# Fitting a minibinder to an ascorbate-specific EIIA component

A histidine sits at the heart of this site, on a loop near a cluster of phenylalanines and a leucine-rich helix. It belongs to our target, the EIIA component of the ascorbate-specific phosphotransferase system (PTS) from Bacillota.

Target: MSNIFTEETIQITDKQLGWKEAIRTCAQPLLNNGSITDRYVESMIEVAEEMGPFFDFGKNVAVPHSRPENGVNKKGVSILKVENQVDLLDLKDHPISIFIVLAAEDNSSHLNILSSLSEILIDDEKVDALKSARTKEEILNIFNN

Starting binder: QLFKYYDEYERWFAIFSQFVKLVSEVKTKEEFIEGLREYFSPEDIKELLKYPRIKKKFLKLLQ

Modelled complex:
């Protein structure tokens, strides 16, 4: 049993970011700890450019990801809360306040992470708490409880 | 088109994300049932119901 939600991979920023900058910023802790490669970060952006805003998860949450063979070394999750809302692909109907980069080694890890995220995001109180959170600790507690 | 890249890996992302979106949008039991029929196969629903908090929300919306 591994705990994929850690404070070291959570960021909050008041910078006004573009959507690509947000994905790159969100991914940086996973790059730094060796969980993913530069190719994986680039491929997440390329998939969005090619296929549209498919990783808009609803409730102002985006879950950028790509396929494991594009550069996942070990499973991981990183979270970026933006104080200044970002329109995914510059699309006004896809406003994002929380980016969650998903890195999964295989289908089993993918399902594990997806189910965990989904069980949190279907809870209206937890989503409201995420949107109101001001510290990494608050965000971590929402994902771990 | 998109289906040439669609496999089980991306299928589960689509299923979970669509379920989260559906539960956030519906206001009535009838809207929920219509959404389930429109977006999910019986097999998709069976898999979603394996997860306790998803199952709880699912049953609550049918109440």
């Amino acid at each position: 049993m591994s705990n994929i939600f850690t404070e070291e991979t959570i960021q909050i920023t008041d910078k006004q970011l573009g959507w690509k900058e947000a994905i790159r910023t969100c991914a940086q802790p996973l790059l730094n700890n060796g969980s993913i490669t530069d190719r994986y970060v680039e491929s997440m952006i390329e998939v969005a450019e090619e296929m549209g805003p498919f990783f808009d998860f609803g409730k102002n949450v985006a879950v950028p990801h790509s396929r494991p063979e594009n550069g996942v070394n070990k499973k991981g999750v990183s979270i970026l809360k933006v104080e200044n809302q970002v329109d995914l692909l510059d699309l006004k109907d896809h406003p994002i306040s929380i980016f969650i980069v998903l890195a999964a080694e295989d289908n089993s890890s993918h399902l594990n992470i997806l189910s965990s995220l989904s069980e949190i995001l279907i809870d209206d109180e937890k989503v409201d708490a995420l949107k109101s959170a001001r510290t990494k600790e608050e965000i971590l507690n929402i994902f771990n409880n | 088109q998109l289906f040439k890249y669609y496999d089980e890996y991306e299928r589960w992302f689509a299923i979970f994300s669509q379920f989260v979106k559906l539960v956030s949008e519906v206001k009535t039991k009838e809207e929920f049932i219509e959404g389930l029929r429109e977006y999910f196969s019986p097999e998709d629903i069976k898999e979603l119901l394996k997860y306790p908090r998803i199952k709880k929300k699912f049953l609550k919306l049918l109440q």

The 63-residue binder lays its first helix across the site, while a loop and its fourth helix meet the target around Glu119 and Ile122. Every structure and outcome here is computed, not measured in a lab. Each mutant carries replacements in the binder and is compared with the working design, the best so far.

## F13Y and V23T

Problem: What happens when two hydrophobic side chains on the first helix give way to ones with hydroxyls?

Solution: F13Y with V23T is predicted to improve binding. The binder's Phe13 rests among target Phe54, Phe55, Phe57, Val63, His65 and Leu114. Tyrosine keeps much of that setting, reaches target His110 and hydrogen-bonds to the backbone of target Val63. Thr23 trades contact with target Ile122 for a hydrogen bond to target Lys59. Either hydroxyl may help by finding a polar partner beside a greasy surface. This mutant becomes the working design.

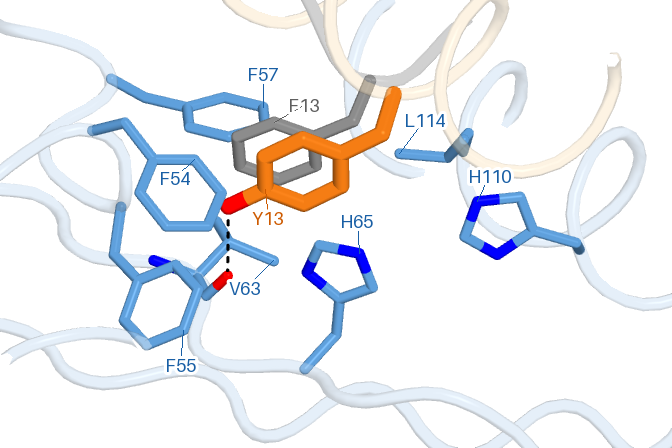
F13Y near target Phe57, Val63 and His65, with the old side chain gray, the new one orange and target residues blue. In every panel, a dashed line is a polar contact in that particular model; the discussion ignores those that don't recur across predictions.

## K21M and Y51K

Problem: How does the binder respond to methionine on the first helix and lysine in the loop?

Solution: K21M with Y51K comes out behind in the prediction. Met21 still touches target Phe57 but loses a hydrogen bond between their backbones. Lys51 meets target Ser115 and Glu119, as tyrosine did. Despite its complementary charge, a flexible lysine may cover this patch less well than a ring.

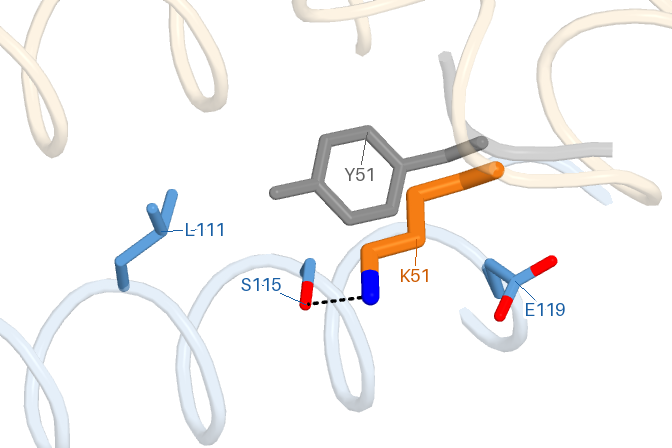
Y51K beside target Leu111, Ser115 and Glu119.

## Y9W and R53K

Problem: What do a larger ring at position 9 and a shorter basic residue at 53 do?

Solution: Y9W with R53K is predicted to be neutral. Trp9 gives up target His65 and a hydrogen bond to the backbone of target Ser66, but reaches target Ala104 and Asp106, perhaps an even trade. On the fourth helix, Lys53 stays against target Glu119 and loses arginine's bond to the backbone of target Asn145.

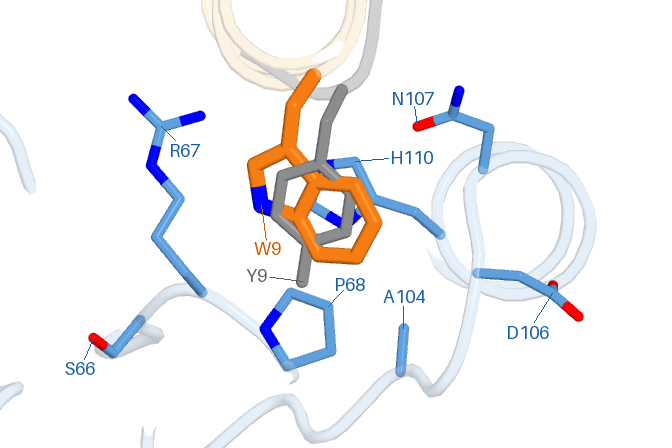
Y9W among target Ser66, Pro68, Ala104 and Asp106.

## E10D and R53K

Problem: Does trimming two charged side chains matter?

Solution: E10D with R53K scores level with the working design. Asp10, on the first helix, keeps the salt bridge to target Arg67 but drops the hydrogen bond to target His65. Lys53 again lets go of target Asn145. Both lost bonds appear dispensable.

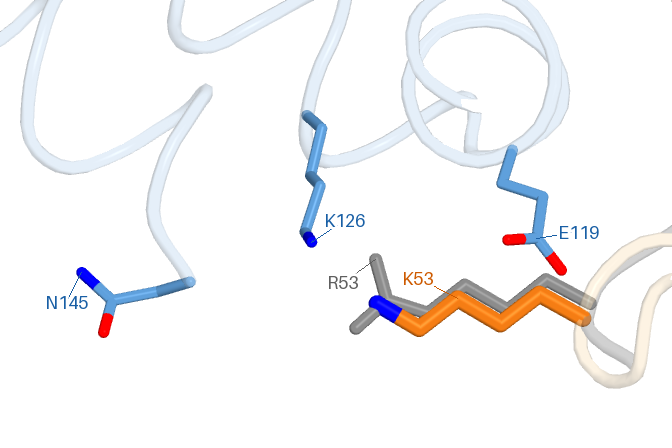
R53K with target Glu119, Lys126 and Asn145.

## F16M and K57R

Problem: What follows from methionine in the middle of the first helix and arginine on the fourth?

Solution: F16M with K57R is predicted to impair binding severely. The binder's Phe16 spans target Leu111, Leu114, Ser115 and Ser118, and methionine no longer touches Leu111. Arg57 keeps a salt bridge to target Asp124 but loses a hydrogen bond to the backbone of target Ile122. A broad, rigid ring may suit the target's helix better than a flexible chain, though neither replacement is tested alone.

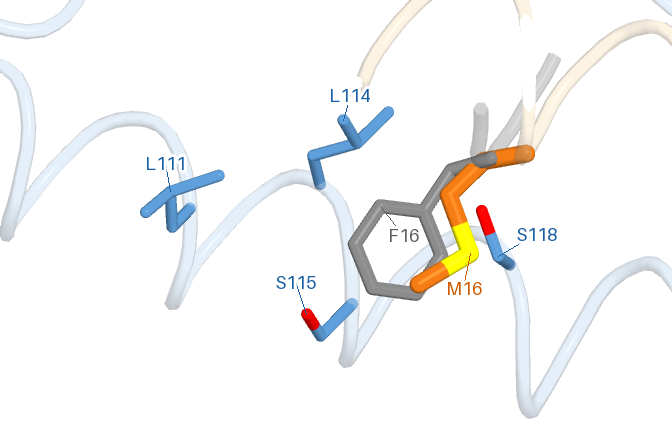
F16M against target Leu111, Leu114, Ser115 and Ser118.

## K4L and Y9L

Problem: What is the effect of two leucines early in the first helix?

Solution: K4L with Y9L makes no clear difference in silico. Position 4 has no lasting target contact either way. Leu9 touches only target His110, abandoning the target's His65 to Pro68 stretch, and the binder's Glu10 loses its polar contacts. The contacts do not explain why so much can go at no apparent cost.

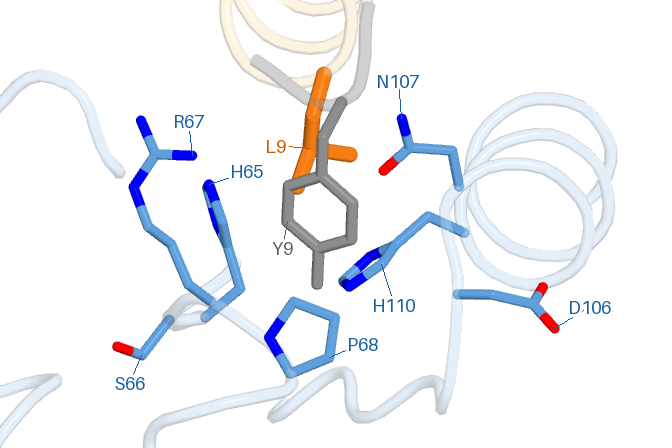
Y9L near target His65, Pro68 and His110.

## Y13T and S24A

Problem: How do smaller side chains fare at positions 13 and 24?

Solution: Y13T with S24A is predicted to leave binding about unchanged. Thr13 loses target Val63 and Leu114 but still touches target Phe54 and Phe57, and it hydrogen-bonds to target His65 and His110. Those bonds may make up for the missing ring. Ala24 rests against target Lys59, as serine did.

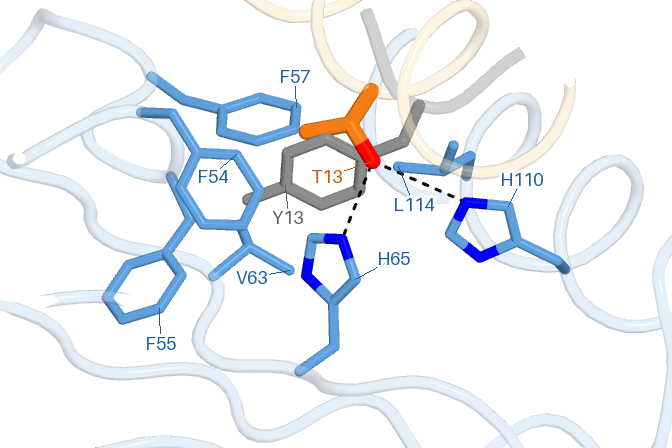
Y13T among target Phe54, Phe57, His65 and His110.

## P52Y and R53L

Problem: What if the fourth helix starts with tyrosine and leucine?

Solution: P52Y with R53L underperforms in silico. Tyr52 gains a backbone hydrogen bond to target Glu119, which proline only grazed. Leu53 removes a positive charge near target Lys126 and loses the bond to target Asn145. Elsewhere, salt bridges to target Arg67 and Asp124 disappear. Proline may help start this helix, or a positive residue may suit nearby Glu119.

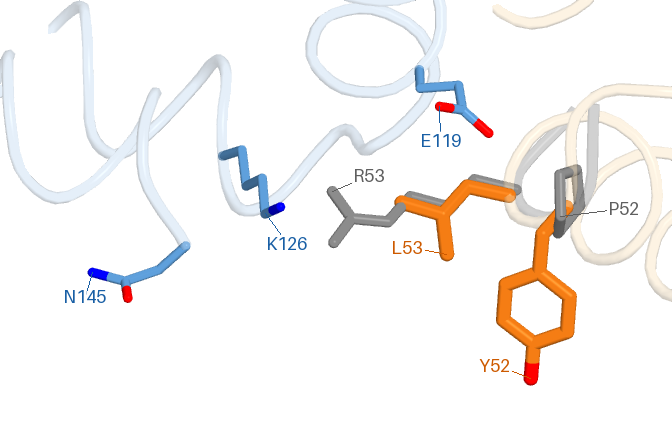
R53L and P52Y near target Glu119, Lys126 and Asn145.

## Y9L and S17T

Problem: How does leucine at 9 combine with threonine at 17?

Solution: Y9L with S17T scores below the working design. Leu9 again retains only target His110, while Thr17 touches target Phe57 just as serine did. Since Y9L was tolerated alongside K4L, suspicion falls on threonine, whose branched side chain is less comfortable in a helix. The contacts do not settle it.

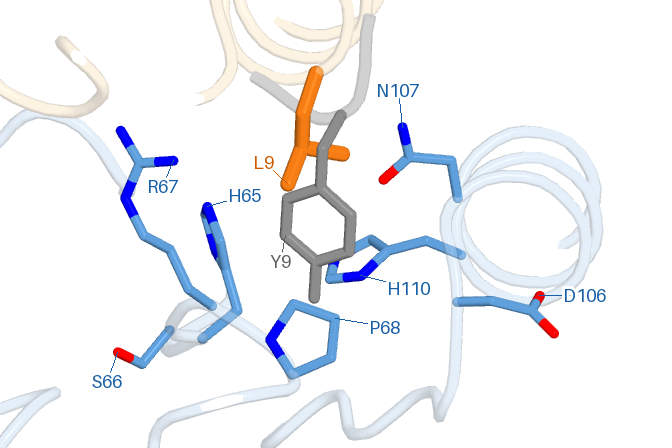
Y9L with target Ser66, Arg67 and His110.

## Y9W and Y51L

Problem: What comes of exchanging two tyrosines for tryptophan and leucine?

Solution: Y9W with Y51L is predicted to be deleterious. Trp9 shifts toward target Ala104 and Asp106, much as in the earlier neutral mutant. Leu51 still meets target Ser115 and Glu119. Both mutants lacking the binder's Tyr51 have fallen behind, which hints that its ring matters.

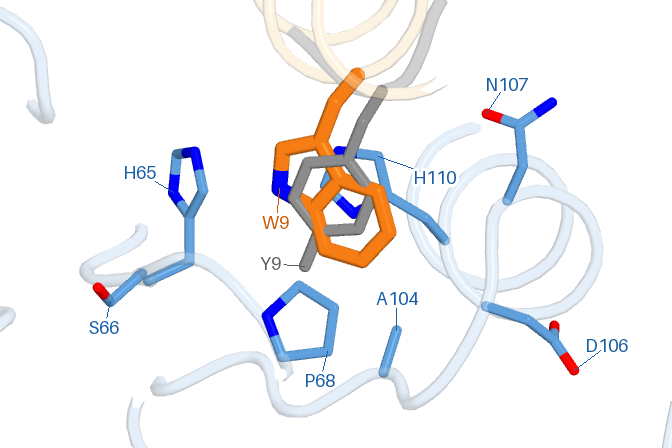
Y9W beside target Pro68, Ala104, Asp106 and His110.

## Q1I, E8D and V20E

Problem: What do two changes near the N-terminus and a glutamate at 20 bring?

Solution: Q1I, E8D and V20E together come out far behind in the prediction, with no reliable placement on the target. The binder's Gln1 and Glu8 had little or no target contact, whereas its Val20 nestled against target Phe57, Ser118 and Leu121. Burying a charge in that largely hydrophobic spot is the likeliest cause.

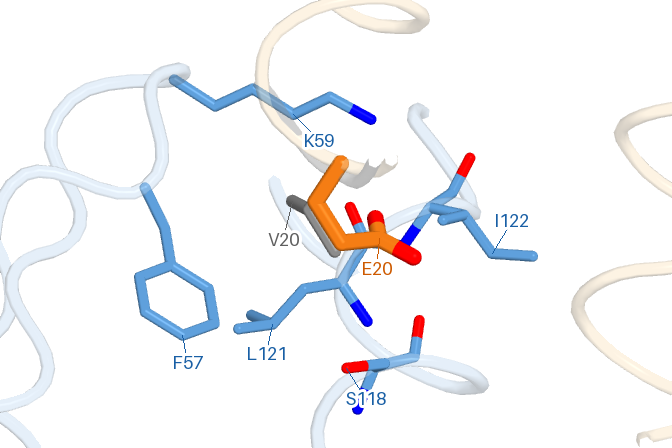
V20E laid onto the earlier design's pose, near target Phe57, Ser118 and Leu121.

## Y9W, E10D and I33A

Problem: How do changes at 9 and 10 behave alongside an alanine in the second helix?

Solution: Y9W, E10D and I33A score about even with the working design. Trp9 again reaches target Ala104 and Asp106. Asp10 loses target His65 and Arg67 and only brushes target Phe54, so even the salt bridge seems optional. Position 33 stays clear of the target.

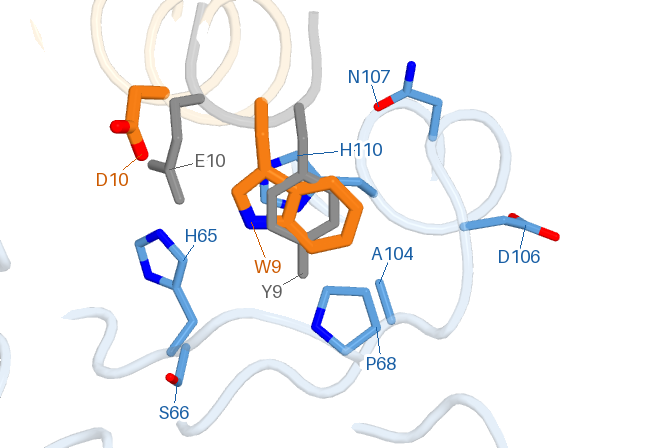
Y9W and E10D near target His65, Ala104 and Asp106.

## V20Y, S24Q and Y51S

Problem: What results from enlarging positions 20 and 24 while shrinking 51?

Solution: V20Y, S24Q and Y51S underperform badly in silico, and the binder has no dependable pose. Tyrosine may be too bulky for valine's place against target Phe57 and Leu121. Glutamine could also crowd target Lys59, and serine removes the ring beside target Ser115 and Glu119. Any of these could contribute.

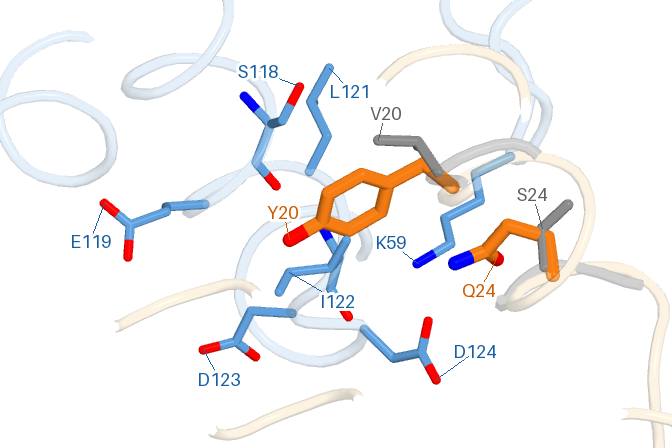
V20Y and S24Q laid onto the earlier design's pose, near target Lys59, Leu121 and Ile122.

## W12T, S17R and R53K

Problem: How does a smaller residue at 12 pair with arginine at 17 and lysine at 53?

Solution: W12T, S17R and R53K together outperform the working design in silico. Where serine touched only target Phe57, Arg17 also lies against target Phe54 and hydrogen-bonds to the backbone of target Phe54 and Asp56. Its long chain and hydrogen-donating tip seem well suited to this aromatic loop. Thr12 keeps tryptophan's contact with target Leu111 and adds target Leu114. Lys53 again loses target Asn145, and its earlier neutral showings suggest the gain comes from 12 or 17. All three carry forward in the new working design.

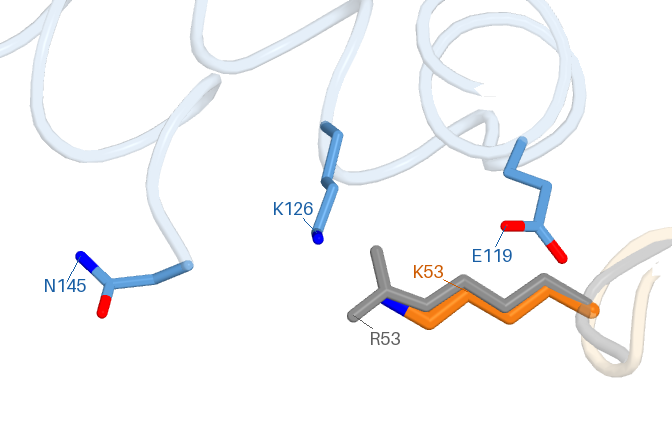
R53K beside target Glu119, Lys126 and Asn145.

## Y9W and K56E

Problem: What does tryptophan at 9 do here, with a charge reversal on the fourth helix?

Solution: Y9W with K56E is predicted to be neutral. Trp9 loses hydrogen bonds to target Ser66 and His110 while gaining contact with target Ala104, Asp106 and Asn107. Position 56 does not engage the target with either charge.

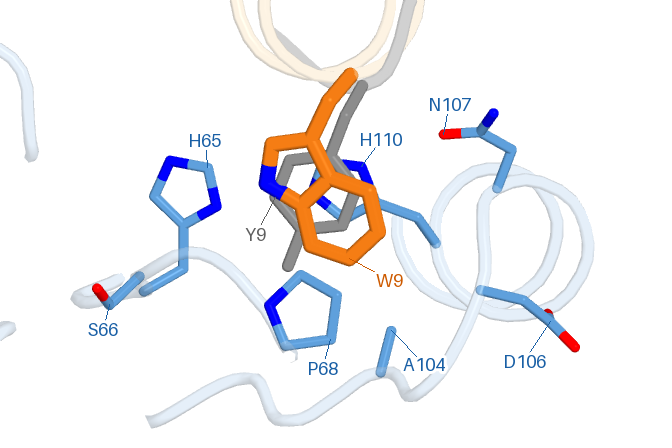
Y9W among target Ser66, Ala104, Asn107 and His110.

## Y5G, E10D and V26A

Problem: What happens when three side chains are cut back?

Solution: Y5G, E10D and V26A come out level in the prediction. The binder's Tyr5 only skimmed target Asn107, and its Val26 lies in a loop with no regular target contact, so there is probably little to lose. Asp10 keeps the salt bridge to target Arg67.

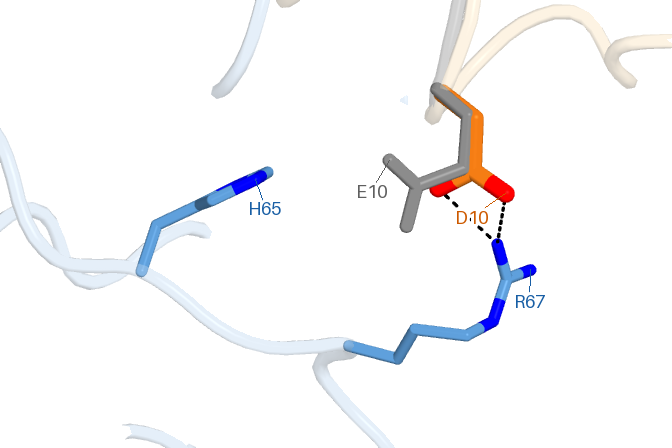
E10D with target His65 and Arg67.

## Y9W, E10D and L59E

Problem: How do Trp9 and Asp10 fare with a new acid on the fourth helix?

Solution: Y9W, E10D and L59E have no clear effect on predicted binding. Trp9 leans toward target Ala104 and Asp106, Asp10 pairs with target Arg67, and position 59 stays off the interface.

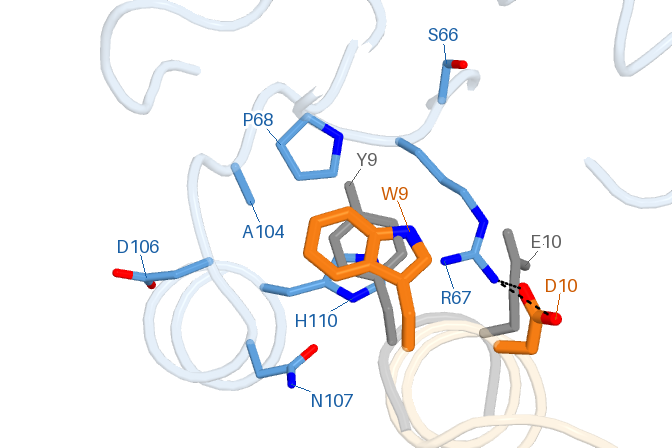
Y9W and E10D near target Arg67, Ala104 and Asp106.

## Y9W and E10D

Problem: What does this pair do by itself?

Solution: Y9W with E10D ties with the working design in silico. Trp9 again trades hydrogen bonds for new surface contact, and Asp10 holds target Arg67. The matching outcome without L59E suggests that replacement matters little.

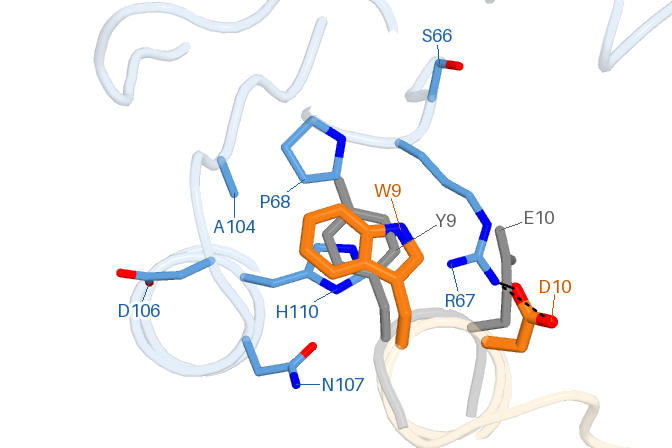
Y9W and E10D with target Arg67, Pro68 and His110.

## What this target wants

The best design carries W12T, F13Y, S17R, V23T and R53K. It scores above the starting binder, and its interface is modelled with confidence.

Final binder: QLFKYYDEYERTYAIFRQFVKLTSEVKTKEEFIEGLREYFSPEDIKELLKYPKIKKKFLKLLQ

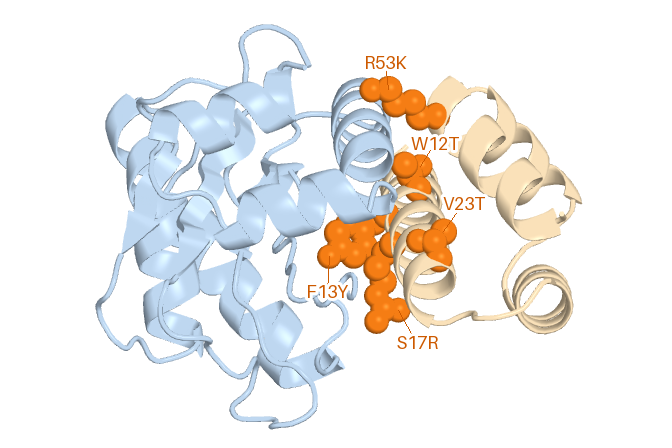
The whole final complex, with the target pale blue, the binder pale orange and side chains that differ from the start as orange spheres.

Because the replacements come in groups, advice on single positions is inference. The predictions favor a first helix with a hydrophobic center: Phe16 against target Leu111 and Leu114, and compact Val20 against target Phe57 and Leu121. Around that center, they favor a hydroxyl-bearing residue at 13 near target His65, arginine at 17 along the target's phenylalanine loop, and threonines at 12 and 23. Beyond that helix, they favor keeping the binder's Tyr51, Pro52 and a basic residue at 53 near target Glu119, with its Ile54 and Lys57 against target Ile122.

Binder position 9 can accept tyrosine or tryptophan, and position 10 either acid. The changes to avoid are those in the mutants that fall furthest in the predictions, especially charge or bulk at 20, the pairing of F16M with K57R, and loss of the tyrosine at 51.